Q: How does a small protein grip a site where greasy side chains lie among charged groups and backbone that needs hydrogen-bond partners? The target is a peptidase A2 domain-containing protein from unclassified Deltaproteobacteria, possibly just one domain of it, and the binder is a 65-residue minibinder.

Target: MADFKYELLKGVPFLTAIITGKHLQFSGRFIVDTGAAMTIIRTPRIDALGYSANEALRVFNVESVIGKEKGYTIRIKKFEIFNKYFDDFEVAALDLPSHYHIDGLIGMNVLGQFDWCMHPKEDIISLR

Starting binder: SDAELRKFKLDKNKTMYLLFHKGELYIFNYDKKEKTAYILHGGKPESLKMSEEELEKEIKKIIES

Folding the sequences together gives this model.
Amino acid sequence: MADFKYELLKGVPFLTAIITGKHLQFSGRFIVDTGAAMTIIRTPRIDALGYSANEALRVFNVESVIGKEKGYTIRIKKFEIFNKYFDDFEVAALDLPSHYHIDGLIGMNVLGQFDWCMHPKEDIISLR
Amino acid sequence: SDAELRKFKLDKNKTMYLLFHKGELYIFNYDKKEKTAYILHGGKPESLKMSEEELEKEIKKIIES
Repeated sequence: MADFKYELLKGVPFLTAIITGKHLQFSGRFIVDTGAAMTIIRTPRIDALGYSANEALRVFNVESVIGKEKGYTIRIKKFEIFNKYFDDFEVAALDLPSHYHIDGLIGMNVLGQFDWCMHPKEDIISLR
Repeated sequence: SDAELRKFKLDKNKTMYLLFHKGELYIFNYDKKEKTAYILHGGKPESLKMSEEELEKEIKKIIES
């Protein structure tokens, strides 16, 4: 059992995660989204890690007011959060809005590894 | 309006909506199999049984408010 303090930005919970790719590693800000099936990383960060759409496992369509574009899934070398390592980890690469300086969203392919509970009055997510 | 809505269909059963509206972030995850919308806004996640059409109507109401 471990407790991890998250921060709130306009009521949305954020945590820091470390992402390791081909060339470098960075610490990123991630929304905790228990409703998301998959963890998402902004495409510019995936590019900076040394990956490209050529290496995609799956491709999917994205619709917005700007038009249609493609997103993809890819395996990155390592994703680190909650004092755990997720090696050869599949994530979605998407061009997320930049307004909140978000690097991505943490989904159930991370959170589903744990019995988790959120404690909003303390800004803590508890894992076992 | 100041609404920016993006819709991501990750597989046949899972769709995510990201809405930026009046300085607020809303995240909606729709599960077609469960007929359930998972809504994250204001720090308190909630889940509601509904169709995706009903969810899209609710998103439109938020944009128009």

A: Covering nonpolar surface pays only if the shapes fit and buried polar groups find partners. The starting binder approaches that problem with four strands and their connecting loops. All structures here are computed, as is every verdict on whether a change helps binding, hurts it or leaves it alone; nothing is measured.

Q: Each step makes substitutions in the parent sequence, the best binder so far. What does K9N do in the first strand?

A: It ranks about the same, so the parent stays. The lysine only grazes the target's F60 and N61, which may be why its charge is dispensable. The variant's placement is uncertain, leaving the asparagine's contacts unknown.

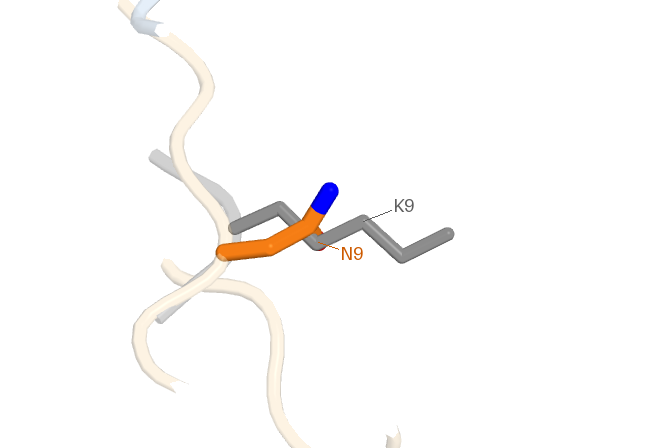
In this view of K9N, old side chains are gray, new ones orange and target residues blue, though none of the last is near enough to appear. Throughout, dashed lines are the polar contacts of just the one model drawn; some don't hold up in repeat predictions, and the text doesn't count them.

Q: What about L5V in the first strand with L40A in the fourth?

A: The pair is predicted to impair binding and is dropped. L5 brushes the target's E63, S64 and V65, while L40 rests against its V12 and P13. Alanine may leave that nonpolar patch uncovered, but there is no reliable model of this complex, and either substitution could be responsible.

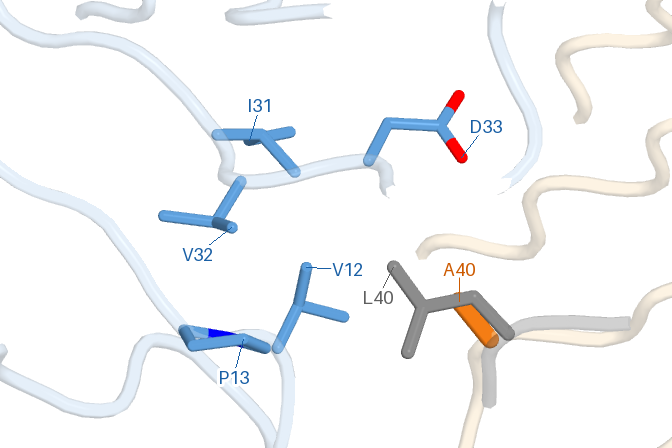
L40A is shown with the target's V12, P13, I31, V32 and D33.

Q: And L10M, in the first strand?

A: The ranking holds level, and leucine stays. It lies against the target's F60, and its backbone hydrogen-bonds to R58. Methionine is also hydrophobic and could plausibly serve, although its position is not dependably predicted.

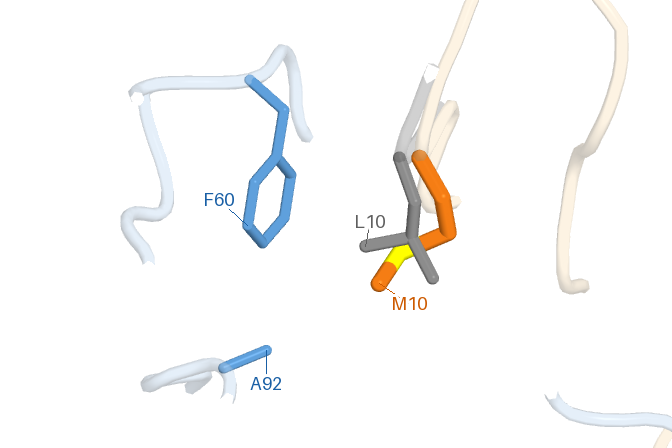
L10M appears beside the target's F60 and A92.

Q: How does F8L in the first strand fare with L40H?

A: That binder is less likely to bind, by the model, and is set aside. F8 covers the target's V62 and L94. Leucine offers less surface there, and histidine brings polarity to the position facing V12 and P13. With two changes and no trustworthy arrangement to inspect, the cause stays open.

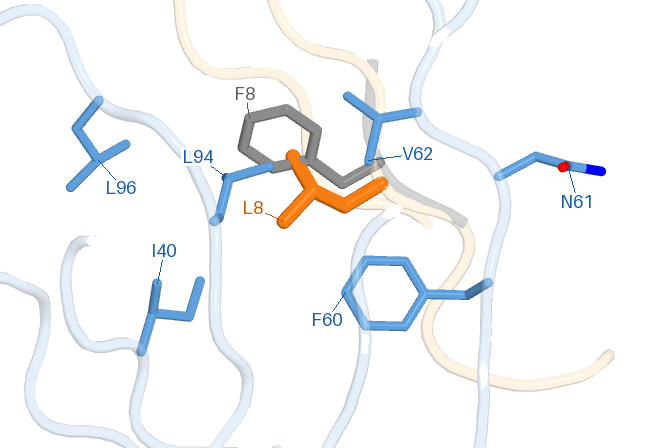
F8L is drawn among the target's I40, F60, N61, V62, L94 and L96.

Q: What happens with E24D and L25E in the third strand?

A: They rank lower and are not kept. E24 has no lasting contact, whereas L25 leans on the target's Y100. Putting a carboxylate against that ring is a plausible cost, but the substitutions come together and the variant cannot be placed with confidence.

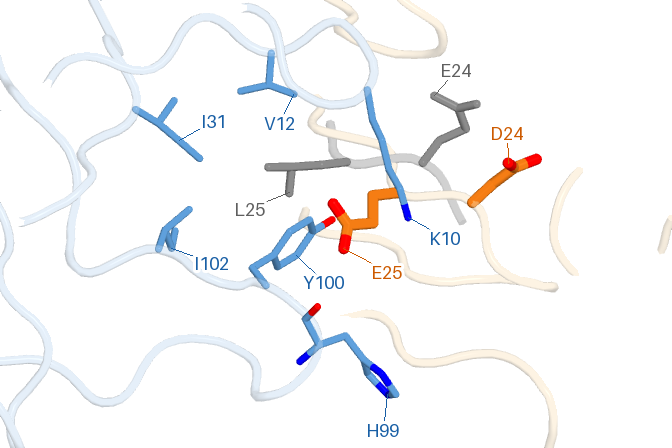
L25E and E24D are shown with the target's K10, V12, I31, H99, Y100 and I102.

Q: And I27V, in the same strand?

A: It is computed to be neutral, so isoleucine remains. I27 fits against the target's I31 and L105; valine, one carbon smaller, only skims them and D33. The binder's L40 gains contact with D33, while its G23 loses a backbone hydrogen bond to the target's K10. A slightly looser nonpolar fit seems tolerable.

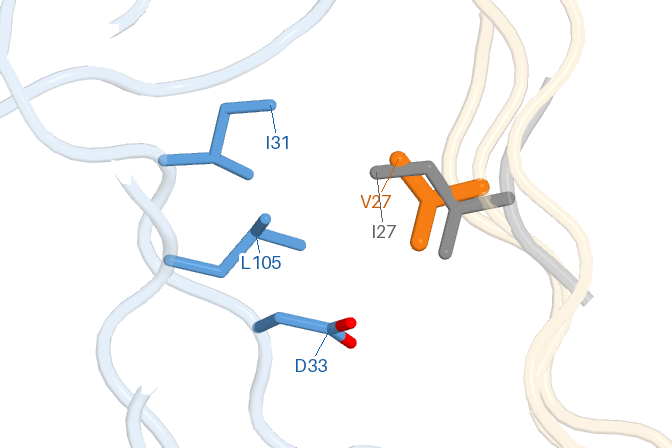
I27V sits near the target's I31, D33 and L105.

Q: What does N29Q do, further along that strand?

A: It is computed to be unfavorable and is discarded. N29 hydrogen-bonds to the target's D33 and nestles against G35 and A36. Glutamine carries the same amide on a longer, more flexible arm, which might misplace it, though the modelled complex is too uncertain to show this.

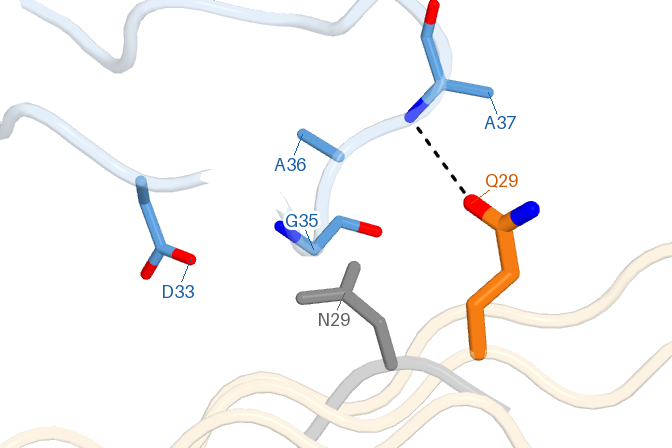
N29Q is shown with the target's D33, G35, A36 and A37.

Q: What comes of F8A with L10F?

A: The pair ranks far higher and becomes the parent sequence. Where F8 covered the target's V62 and L94, A8 meets F60 and L94. F10 keeps leucine's contact with F60 and reaches I40, though the backbone bond to R58 is absent. Elsewhere, the binder's L25 gains a backbone hydrogen bond to Y100, and its R6 leaves P97.

Moving the aromatic ring two places along the same face of the strand may suit this hydrophobic patch better, with alanine making room. Neither substitution appears alone, so they share the credit.

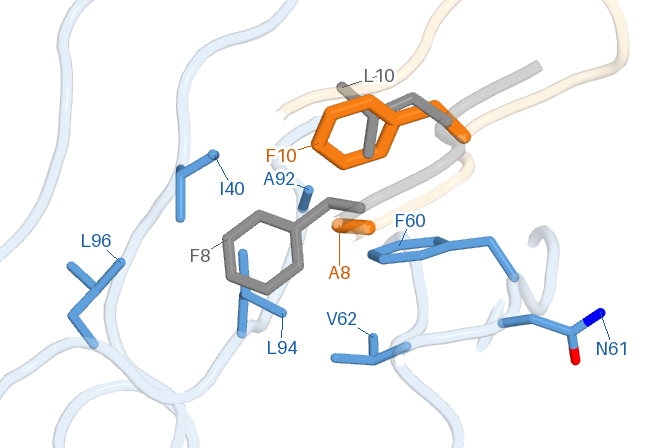
F8A and L10F are drawn with the target's I40, F60, N61, V62, A92, L94 and L96.

Q: How about F20H in the second strand with Y38S in the fourth?

A: Predicted binding is essentially unchanged, and neither is adopted. H20 retains phenylalanine's contacts with the target's P97, H99 and Y100 and adds a hydrogen bond to H99. S38 hardly reaches the target's G35, which tyrosine covered. The binder's L18 and L40 pick up L96 and V12, respectively. Gains and losses may cancel.

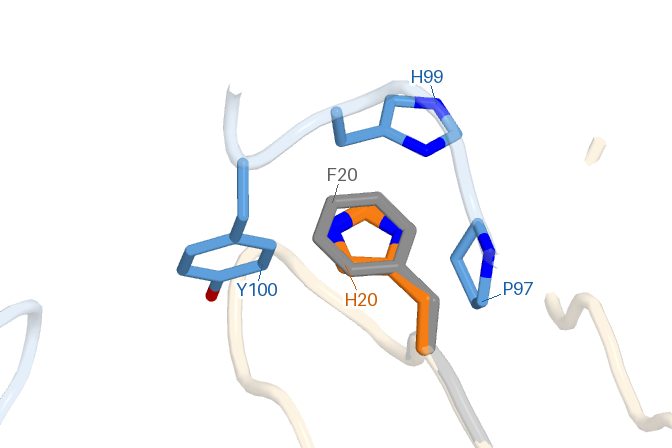
F20H appears with the target's P97, H99 and Y100.

Q: What does I27K do?

A: It is predicted to impair binding severely, so I27 stays. Lysine forms a salt bridge with the target's D33 and still touches L105, but gives up I31. The binder's A8 loses L94, M16 loses L105, and G23 loses its bond to the target's K10, despite new contacts from E4, R6 and K7. Since valine is tolerated here, the likely trouble is burying a charge in a greasy spot, a cost that one salt bridge need not repay.

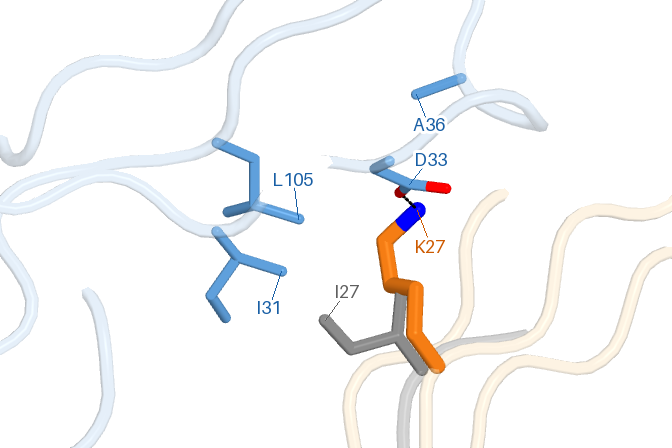
I27K is shown among the target's I31, D33, A36 and L105.

Q: And G42A, in the loop after the fourth strand?

A: It makes no real difference to the ranking, and glycine stays. Both residues skim the target's K10 and G11, and alanine also brushes V12. The binder's E4 gains a hydrogen bond to H99 as its G23 loses one to Y100. The methyl group seems to fit while adding little.

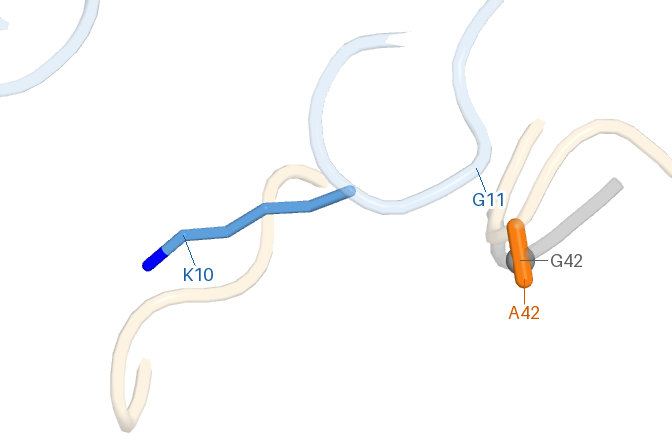
G42A lies beside the target's K10 and G11.

Q: What about E4Y in the first strand with M16Y in the second?

A: This version is far less likely to bind, by the model, and is rejected. E4 lies lightly against the target's P97 and H99, while M16 fits against I40 and L105. A rigid ring with a hydroxyl may not go where flexible methionine does, but no dependable structure emerges, and E4Y could contribute.

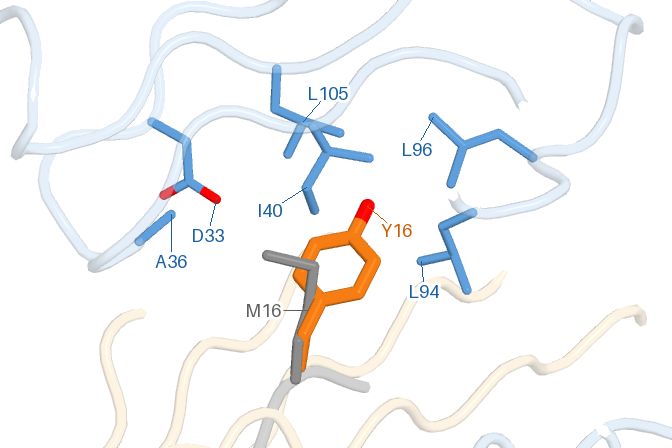
M16Y is drawn with the target's D33, A36, I40, L94, L96 and L105.

Q: How do R6I, in the first strand, and N29H fare together?

A: They are computed to be favorable and are carried forward. Position 6 trades arginine's contact with the target's D95 for isoleucine's with nonpolar P97. H29 preserves the hydrogen bond to D33 and the contacts with G35 and A36, and now also presses against D33. The binder's Y38 gains contact and a hydrogen bond with T34, and E4 bonds to H99, while M16 loses L105 and L25 loses its bond to Y100.

Histidine's rigid ring may present a donor better than glutamine's flexible arm, but R6I could equally explain the gain.

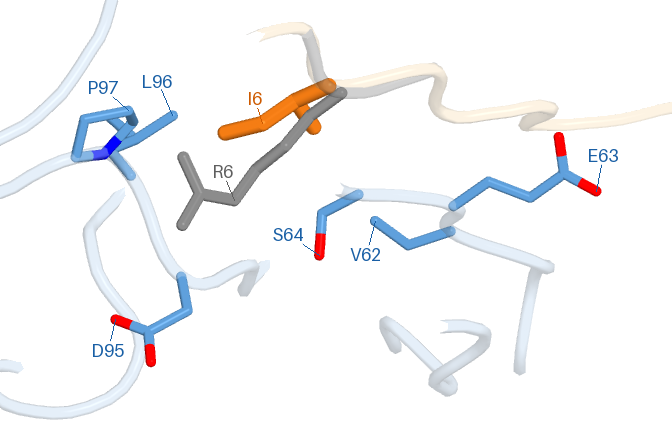
R6I is shown with the target's V62, E63, S64, D95, L96 and P97.

Q: What does K9N do in this parent?

A: It ranks about level again and is not kept. Both lysine and asparagine pair with the target's N61 backbone to backbone, which probably explains why the side chain matters little. The binder's F10 also gains a backbone bond to R58.

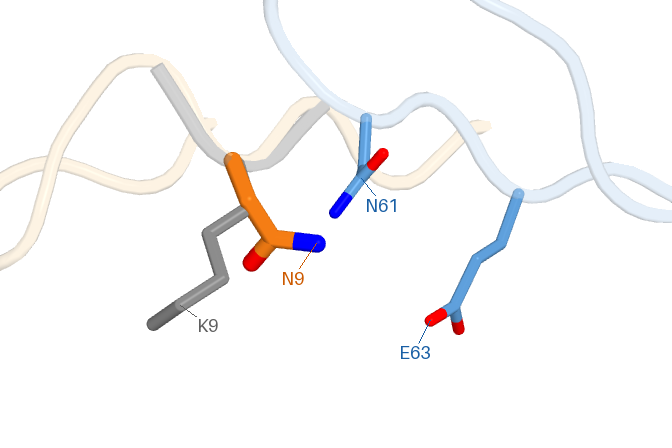
K9N appears near the target's N61 and E63.

Q: And E34K, in the loop between the third and fourth strands?

A: The charge reversal is computed to be neutral, so glutamate remains. Neither residue holds a contact with the target. The binder's I6, F10 and F20 gain contacts with L96, R58 and I102, respectively, without moving the ranking.

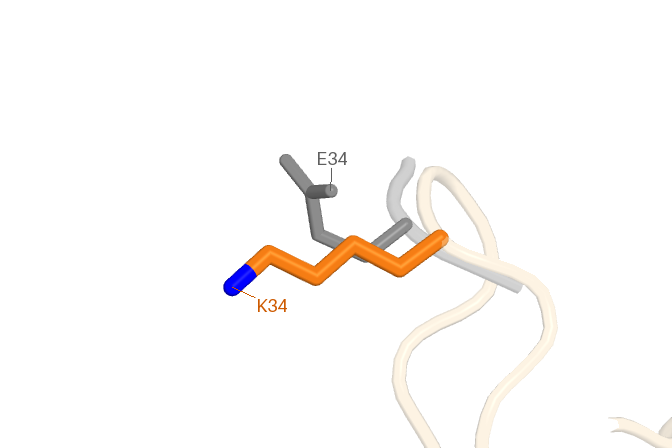
E34K is shown with no target residue close enough to draw.

Q: What does L25I do?

A: It is predicted to improve binding and joins the parent sequence. By now leucine only grazes the target's I31 and I102. Isoleucine sits snugly against both, along with K10, V12 and Y100, and pairs its backbone with that of K10. The binder's I6 gains L94 and L96, and its E4 gains P97. The two side chains are isomers, so shape is the likely reason: branching next to the backbone favors a strand and may seat this hydrophobic group better.

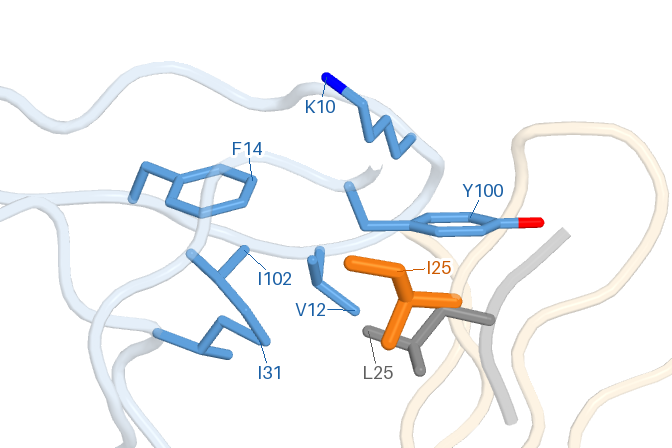
L25I is drawn among the target's K10, V12, F14, I31, Y100 and I102.

Q: What about L5F with E24D?

A: The combination ranks lower and is dropped. F5 only brushes the target's E63, S64 and V65, as leucine does. E24 lies along the target's K10, but the shorter aspartate just skims it and Y100. The binder's I25 gains F14, yet I6 loses L94, A8 loses F60, and H21 loses a backbone bond to Y100. The interface appears to loosen, though neither substitution can be singled out.

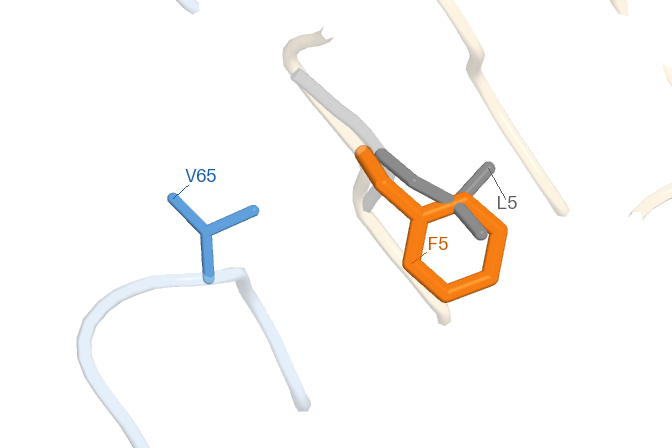
L5F is shown beside the target's V65.

Q: Which design is best overall?

A: The one carrying R6I, F8A, L10F, L25I and N29H. It ranks far higher than the start, and its interface is predicted with confidence.

Final binder: SDAELIKAKFDKNKTMYLLFHKGEIYIFHYDKKEKTAYILHGGKPESLKMSEEELEKEIKKIIES

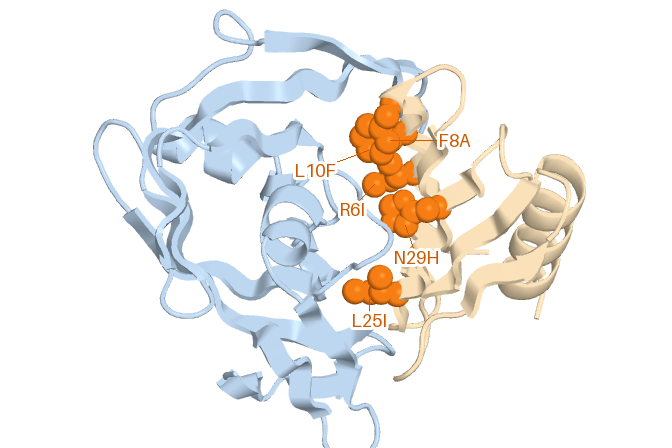
The whole final complex has the target in pale blue, the binder in pale orange and side chains that differ from the start as orange spheres.

Q: So what does this target want from a binder?

A: The predictions favor a fitted nonpolar face held in register by backbone hydrogen bonds. The binder's first strand pairs with the target's N61 and E63 and presents I6 to L94 and L96, with small A8 and aromatic F10 against F60. M16 covers the target's I40, and a ring at binder position 20 meets P97 and Y100. Branched hydrophobic residues suit positions 25 and 27: isoleucine at 25 between the target's V12, I31, Y100 and I102, and isoleucine or valine at 27 by I31 and L105. Beside the target's D33 to A36, the favored design supplies hydrogen-bonding side chains, H29 and Y38.

The predictions argue most directly against lysine at binder position 27, even with a salt bridge, and glutamine at 29. Tyrosine at 16, glutamate at 25, aspartate at 24 and replacing L40 with alanine or histidine are also suspect, though each is seen only alongside another substitution. The changes tried at positions 9, 34 and 42 offer no predicted gain.